Biochemist: The target is a Bacillota acyl carrier protein: MRNKILQILKENVFELLNKDIDENTKLISTGYLESFDVINLITLFEKEFNIDIKLEEIELSSFETVIAMEELIKYYVK

The starting nanobody, numbered sequentially, is: QVQLVESGGGLVQAGGSLRLSCGASGTTSRIAFLGWYRQASGKQRELVASILLPDYKEYADSVKGRFTISRDNAKNTVYLQMNSLKPEDTAVYYCKAYVILSGEVYDYWGQGTQVTVSS

Folding the sequences together gives this model.
């Protein structure tokens, strides 16, 4: 799961194209992810993992790290 | 086919208040971001206030403590309460949305509403 999340980030977030990131890299507080990126990632995760994320239930902190994104996805995959 | 319609602009004296509304209409869609931007004559459009996801709010430094953004999800409406208005708040105010539609993200703008603050 983590490697797929990392792949999606590097393929779809221009700021991350040339960066070495890992599962602990801060992505929101650094400014690497902007509002559009967060929303686009939601759609990409829904497609990749066949899940339906409820926007009213998620916090921006779920996008701070790959680990946080993995926890978000695991909540919906079941 | 998402439309954003602003209302509530007008002429007001310095120190006064206005409440802007932006209603979203169209086919089924998920609104992930709602924001207010403004453009004063001869200047670039700037972010004033926004809500990302359910309740992450941001404000421009120039309006903190005076402006409040809120939303009514049942009506797909965002509001901007503008208090203690100053002449430098004079601008066209635009509503913006990021919308998830058919697995893609789209941005939509309203047509704008004029706010004029007289001294």
């Amino acid at each position: 799961m983590r490697n797929k999340i990392l792949q999606i980030l590097k393929e779809n977030v221009f700021e991350l194209l040339n960066k070495d990131i890992d599962e602990n890299t801060k992505l929101i507080s650094t400014g690497y992810l902007e509002s559009f990126d967060v929303i686009n990632l939601i759609t990409l995760f829904e497609k990749e993992f066949n899940i339906d994320i409820k926007l009213e239930e998620i916090e921006l902190s779920s996008f701070e790290t790959v680990i946080a994104m993995e926890e978000l996805i695991k909540y919906y995959v079941k | 086919q998402v439309q954003l319609v602003e209302s509530g602009g007008g002429l007001v004296q310095a120190g006064g208040s206005l409440r802007l509304s932006c209603g979203a209409s169209g086919t089924t869609s998920r609104i992930a971001f709602l924001g207010w931007y403004r453009q004063a004559s001869g200047k670039q459009r700037e972010l004033v206030a926004s809500i990302l996801l359910p309740d992450y709010k941001e404000y421009a430094d120039s309006v903190k403590g005076r402006f409040t953004i809120s939303r009514d999800n049942a009506k797909n409406t965002v509001y901007l309460q503008m208090n203690s208005l100053k002449p430098e708040d004079t601008a066209v105010y635009y509503c913006k949305a990021y919308v998830i539609l058919s697995g893609e993200v789209y941005d939509y703008w309203g047509q704008g509403t004029q706010v004029t603050v007289s001294s």

Where do they meet?

Structural biologist: On a largely helical target surface, where Phe36, Ile39, Leu55, Ile58 and Leu60 offer hydrophobic contacts beside acidic residues. All three nanobody CDR loops take part. Every structure and outcome here is computed, so experiments might disagree.

Biochemist: Does p.Arg30Phe/p.Phe33Leu/p.Gly103Tyr make the nanobody stickier?

Structural biologist: No, much less sticky by prediction, with no reliable pose. In CDR1, phenylalanine cannot reproduce Arg30's salt bridge to target Glu46, which may contribute.

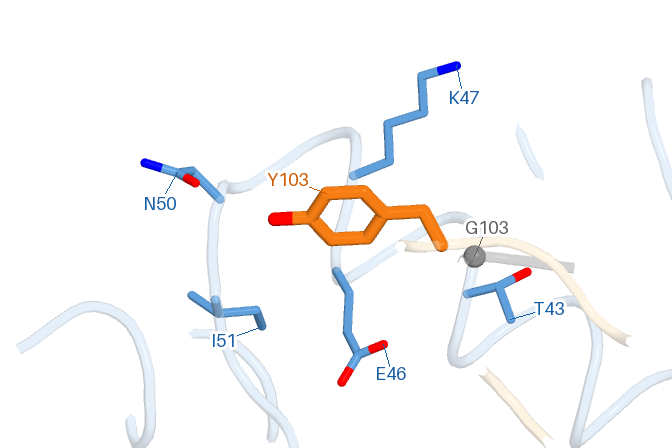
Nanobody p.Gly103Tyr near target Thr43, Glu46 and Lys47, with the old side chain gray, the new orange and the target blue. The close-ups each come from a single predicted structure, whose polar contacts are dashed; the text goes by what most predictions agree on, which may be fewer bonds.

Biochemist: What's the verdict on p.Phe33Ile/p.Tyr98Phe?

Structural biologist: Unfavourable: predicted binding is far weaker. The parent's Phe33 meets target Ser35, and its Tyr98 meets Phe36 and Ile39. With no dependable docking, the cause stays unclear.

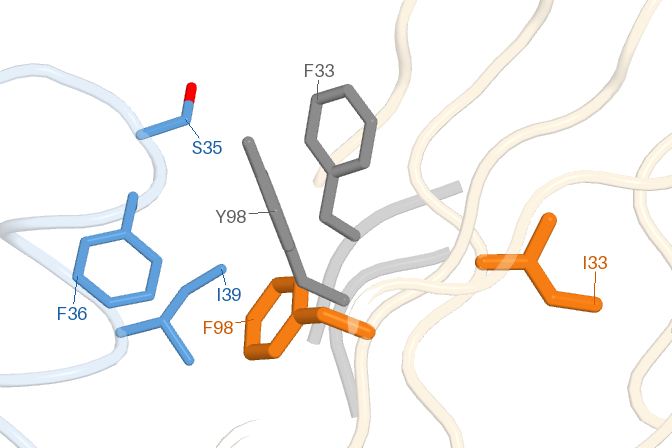
p.Phe33Ile/p.Tyr98Phe, overlaid on the parent's pose, by target Ser35, Phe36 and Ile39.

Biochemist: Does p.Phe33Trp/p.Val105Glu leave binding intact?

Structural biologist: No, it impairs modelled binding. Trp33 shifts from target Ser35 to Phe36 and Ile39. In CDR3, Glu105 hydrogen-bonds to target Asn40 and Thr43 but abandons Phe36. Perhaps those bonds cannot repay the cost of placing charge against hydrophobic Ile39.

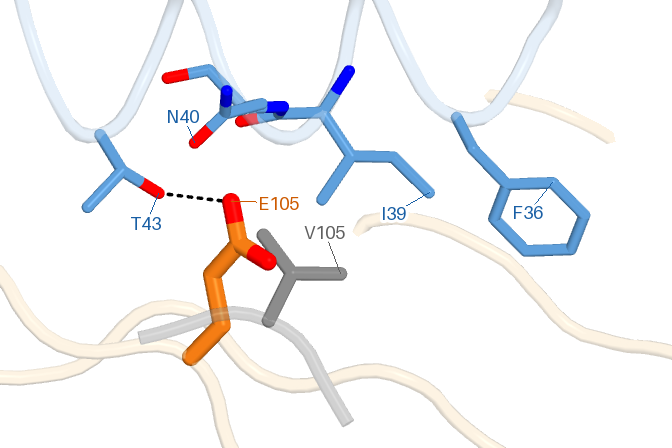
p.Val105Glu beside target Phe36, Ile39, Asn40 and Thr43.

Biochemist: Is binding preserved with p.Ala32Ser/p.Ile100Val?

Structural biologist: No, it's predicted to fall sharply, and placement becomes uncertain. Both original side chains rest on target Ile39, so added polarity and a shorter side chain could weaken that hydrophobic contact.

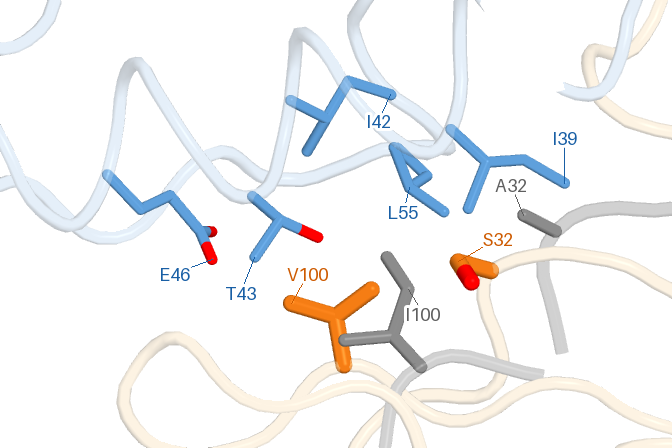
p.Ala32Ser/p.Ile100Val near target Ile39, Thr43 and Leu55.

Biochemist: Should I worry about p.Ala32Met/p.Phe33Leu/p.Pro54Val?

Structural biologist: Yes, binding is predicted to worsen greatly. No convincing complex emerges. Methionine might crowd target Ile39, while losing Pro54, beside target Glu56, might reshape CDR2.

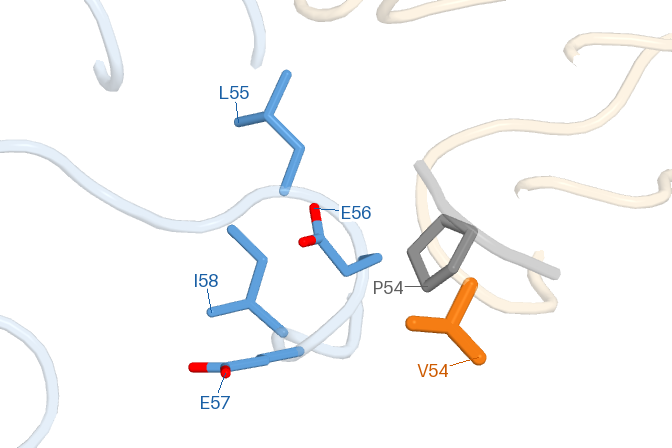
p.Pro54Val near target Leu55, Glu56 and Ile58.

Biochemist: Is p.Leu53Ile/p.Pro54Ile/p.Tyr98Arg stickier?

Structural biologist: No, far less sticky in the model, without a trustworthy pose. Leu53's fit against target Ile58 could be shape-sensitive, and Arg98 would bring charge near target Phe36.

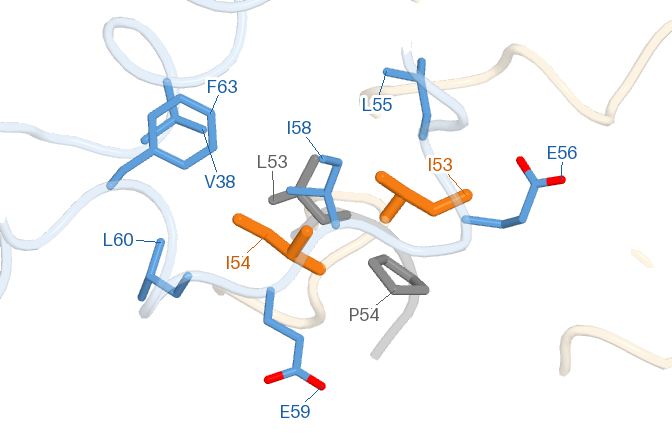
p.Leu53Ile/p.Pro54Ile near target Glu56, Ile58 and Leu60.

Biochemist: How do you judge p.Phe33Met/p.Tyr98Trp?

Structural biologist: Unfavourable, with much weaker predicted binding and unresolved docking. Keeping hydrophobic side chains facing target Ser35, Phe36 and Ile39 apparently isn't enough.

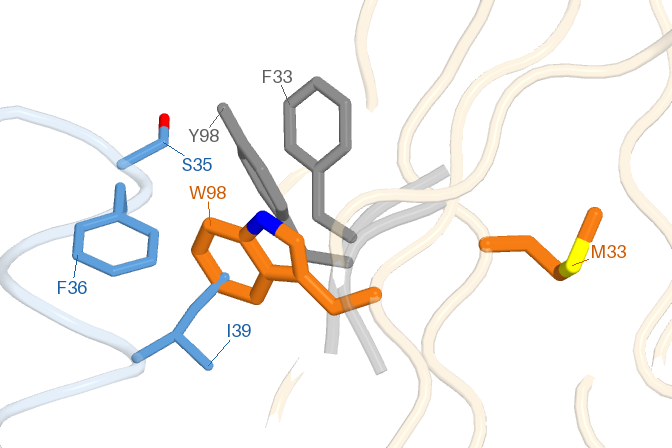
p.Phe33Met/p.Tyr98Trp, overlaid on the parent's pose, by target Ser35, Phe36 and Ile39.

Biochemist: Does p.Arg30Met/p.Ile31Val/p.Tyr56Ile leave binding intact?

Structural biologist: No, predicted binding suffers badly, leaving no credible pose. Methionine cannot pair with target Glu46 as Arg30 does, and isoleucine replaces the ring resting on target Leu60. Either could matter.

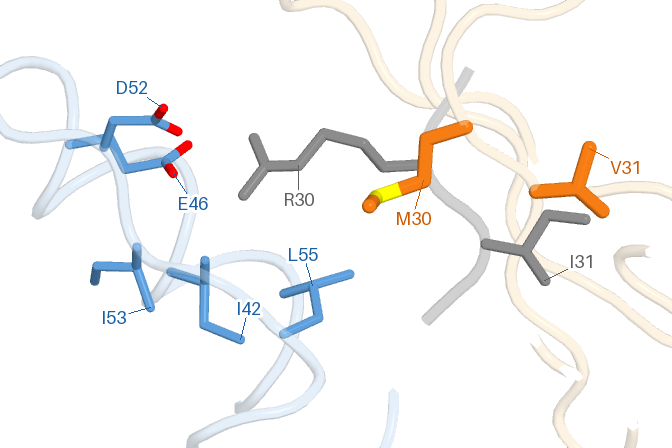
p.Arg30Met/p.Ile31Val, overlaid on the parent's pose, by target Glu46, Ile53 and Leu55.

Biochemist: Is binding preserved with p.Ile31Leu/p.Leu52Val/p.Tyr98Val?

Structural biologist: No, it's computed to decline. Residues 31 and 52 keep their partners, but Val98 only grazes target Phe36 and Ile39, and nanobody Val105 leaves Phe36. Thinner packing is a possible cause.

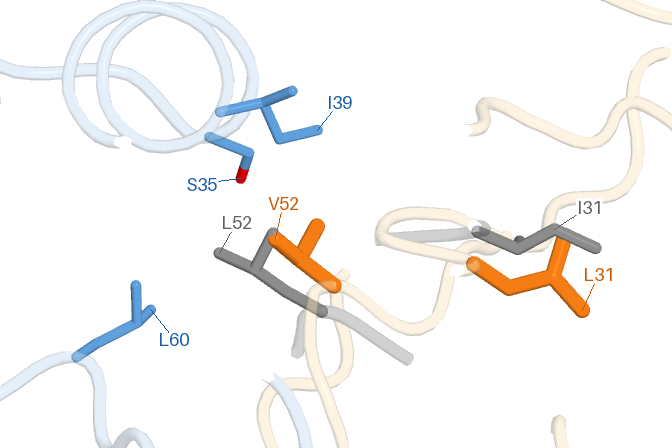
p.Ile31Leu/p.Leu52Val near target Ser35, Ile39 and Leu60.

Biochemist: Might p.Leu53Val/p.Tyr56Leu/p.Tyr98Lys wreck binding?

Structural biologist: It's predicted to weaken it. Leu56 still meets target Leu60, but Val53 loses Ile58, perhaps being too short, and Lys98 leaves Phe36 and merely brushes Ile39. The original nanobody remains the parent.

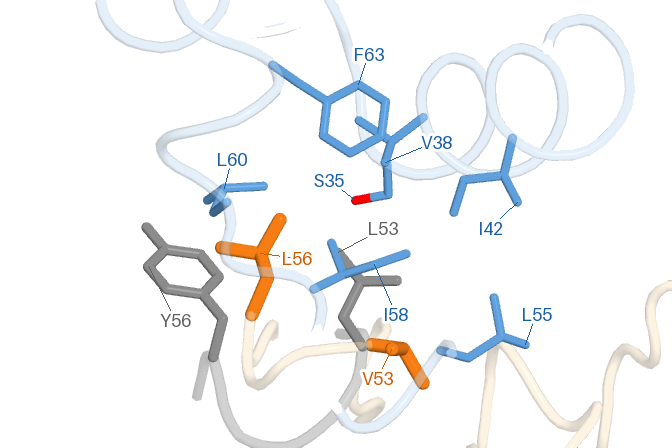
p.Leu53Val/p.Tyr56Leu near target Leu55, Ile58 and Leu60.

Biochemist: Does p.Leu52Met/p.Leu53Ile/p.Ile100Glu make it stickier?

Structural biologist: No, the prediction is far less sticky, with no settled pose. Ile100 lies against target Ile39, Thr43 and Leu55, where burying a carboxylate would probably be costly.

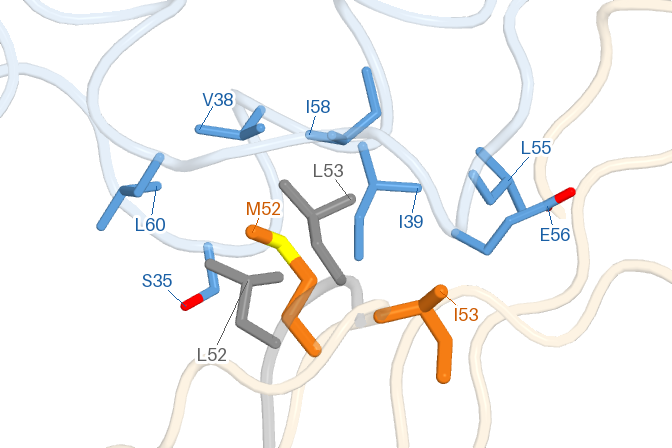
p.Leu52Met/p.Leu53Ile near target Ser35, Ile39 and Ile58.

Biochemist: What's the verdict on p.Ser29Arg/p.Pro54Arg/p.Asp55Ser?

Structural biologist: Favourable: predicted binding improves. Where proline met target Glu56, Arg54 extends to Glu57, salt-bridges Glu59 and forms a backbone hydrogen bond with Ile58. Proline has no backbone NH to donate. Ser55 hydrogen-bonds to target Glu59, where aspartate had no steady contact, while Arg29 only skims the target. Nanobody Arg30 also gains a salt bridge to target Asp52. Charge complementarity plausibly helps, and this becomes the parent.

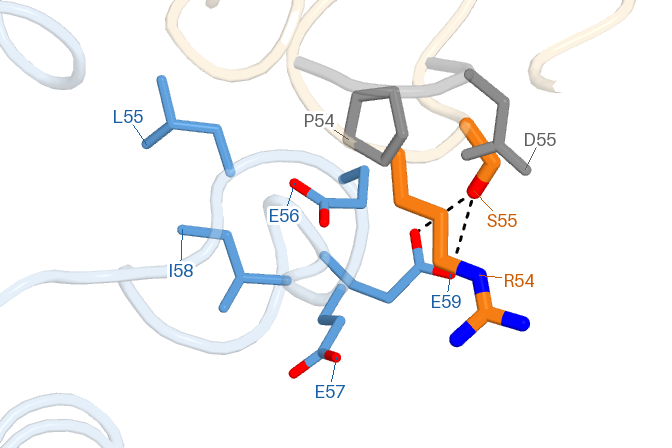
p.Pro54Arg/p.Asp55Ser beside target Glu56, Glu57, Ile58 and Glu59.

Biochemist: Does p.Leu53Tyr/p.Tyr56Pro leave binding intact?

Structural biologist: No, it severely impairs modelled binding, and the pose is uncertain. Leu53 nestles among target Ile42, Ile58 and Phe63, where a hydroxyl may be unwelcome. Proline could also distort CDR2.

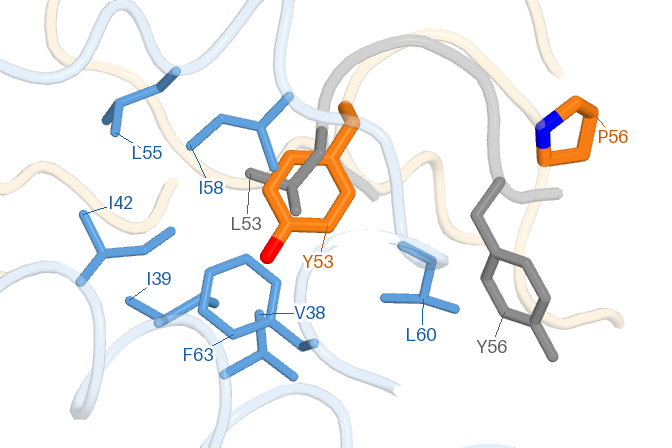
p.Leu53Tyr/p.Tyr56Pro near target Ile42, Ile58, Leu60 and Phe63.

Biochemist: Is binding preserved with p.Leu53Phe/p.Gly103Tyr?

Structural biologist: Preserved and improved, by prediction. Phe53 keeps target Ile42 and Ile58, trading Phe63 for Val38 and Ile39. Where glycine hardly reached the target, Tyr103 lies against Glu46 and Lys47, with a backbone hydrogen bond to Thr43. Broader coverage may explain the gain, and both carry forward. Tyr103 also appeared in the first variant, so a combination's result needn't reflect each member.

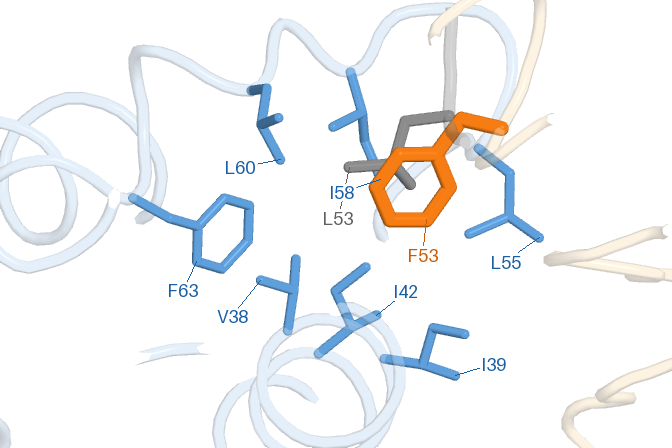
p.Leu53Phe among target Val38, Ile39, Ile42 and Ile58.

Biochemist: Should I worry about p.Leu52Val/p.Tyr103His?

Structural biologist: Yes, predicted binding worsens greatly. Val52 loses target Ile39. His103 keeps target Glu46 and Lys47 but lacks the Thr43 bond. Smaller side chains may fit less snugly, though these contacts hardly explain so large a drop.

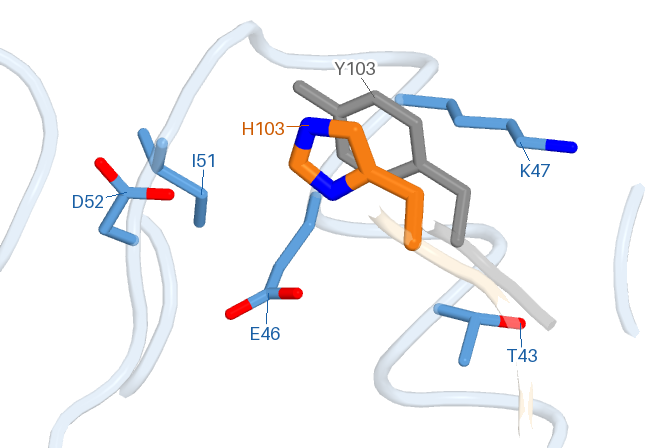
p.Tyr103His beside target Thr43, Glu46 and Lys47.

Biochemist: Is p.Phe53Leu/p.Tyr98Gln stickier?

Structural biologist: Yes, stickier in the model, making it the parent. Restored Leu53 gives up target Val38 and Ile39 but regains Phe63. Gln98 keeps target Ile39 without Phe36, so a ring there is dispensable. Nanobody Arg30 recovers its bridge to target Asp52, and Leu52 returns to target Leu60. The loops may seat better, but neither replacement earns sole credit.

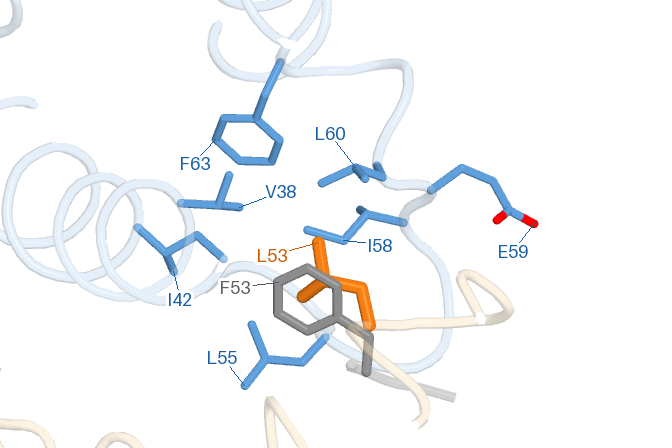
p.Phe53Leu among target Ile42, Ile58 and Phe63.

Biochemist: And the verdict on p.Arg30Gly/p.Arg54Phe?

Structural biologist: Unfavourable, with far weaker predicted binding. Gly30 forfeits the bridges to target Glu46 and Asp52 and the bond to target Ile53's backbone. Phe54 rests on target Leu55 and Glu56, losing the Glu59 bridge and Ile58 bond. Packing apparently cannot replace that polar network.

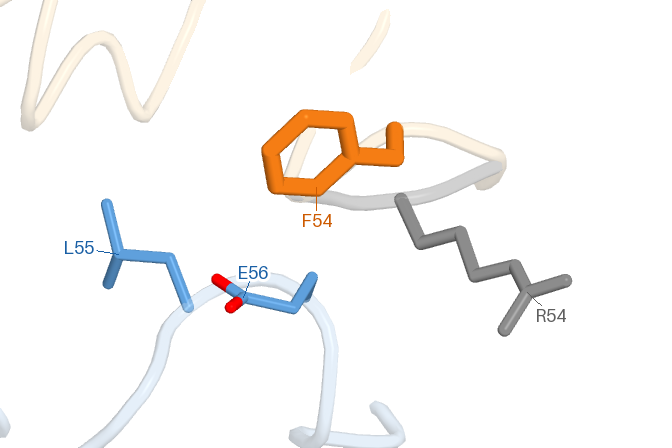
p.Arg54Phe by target Leu55 and Glu56, with the parent overlaid on the variant's pose.

Biochemist: Which design comes out best?

Structural biologist: The one carrying p.Ser29Arg/p.Pro54Arg/p.Asp55Ser/p.Tyr98Gln/p.Gly103Tyr. It is predicted to bind far better than the start, with a confidently modelled interface: QVQLVESGGGLVQAGGSLRLSCGASGTTRRIAFLGWYRQASGKQRELVASILLRSYKEYADSVKGRFTISRDNAKNTVYLQMNSLKPEDTAVYYCKAQVILSYEVYDYWGQGTQVTVSS

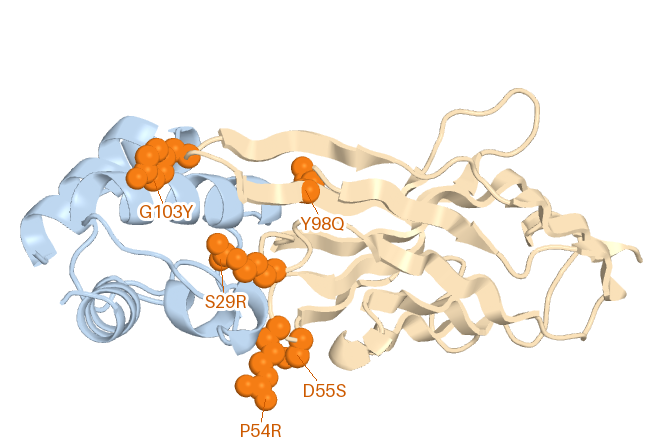
The final complex, target pale blue and nanobody pale orange, with side chains differing from the start as orange spheres.

Biochemist: So what does this target want?

Structural biologist: The predictions favour a hydrophobic centre flanked by positive charge. On the nanobody, keep small Ala32 and nonpolar Leu52, Ile100 and Val105 around target Ile39, with Gln98 alongside. Leu53 suits the patch formed by target Ile42, Ile58 and Phe63, while Tyr56 covers target Leu60 and Tyr103 covers target Glu46 and Lys47. Arg30 pairs with target Glu46 and Asp52, and Arg54 and Ser55 engage target Glu59.

The predictions discourage removing those arginines, putting acids against target Ile39, or shortening the aliphatic side chains at nanobody positions 52, 53 and 100. Since replacements always came in groups, each preference remains an inference.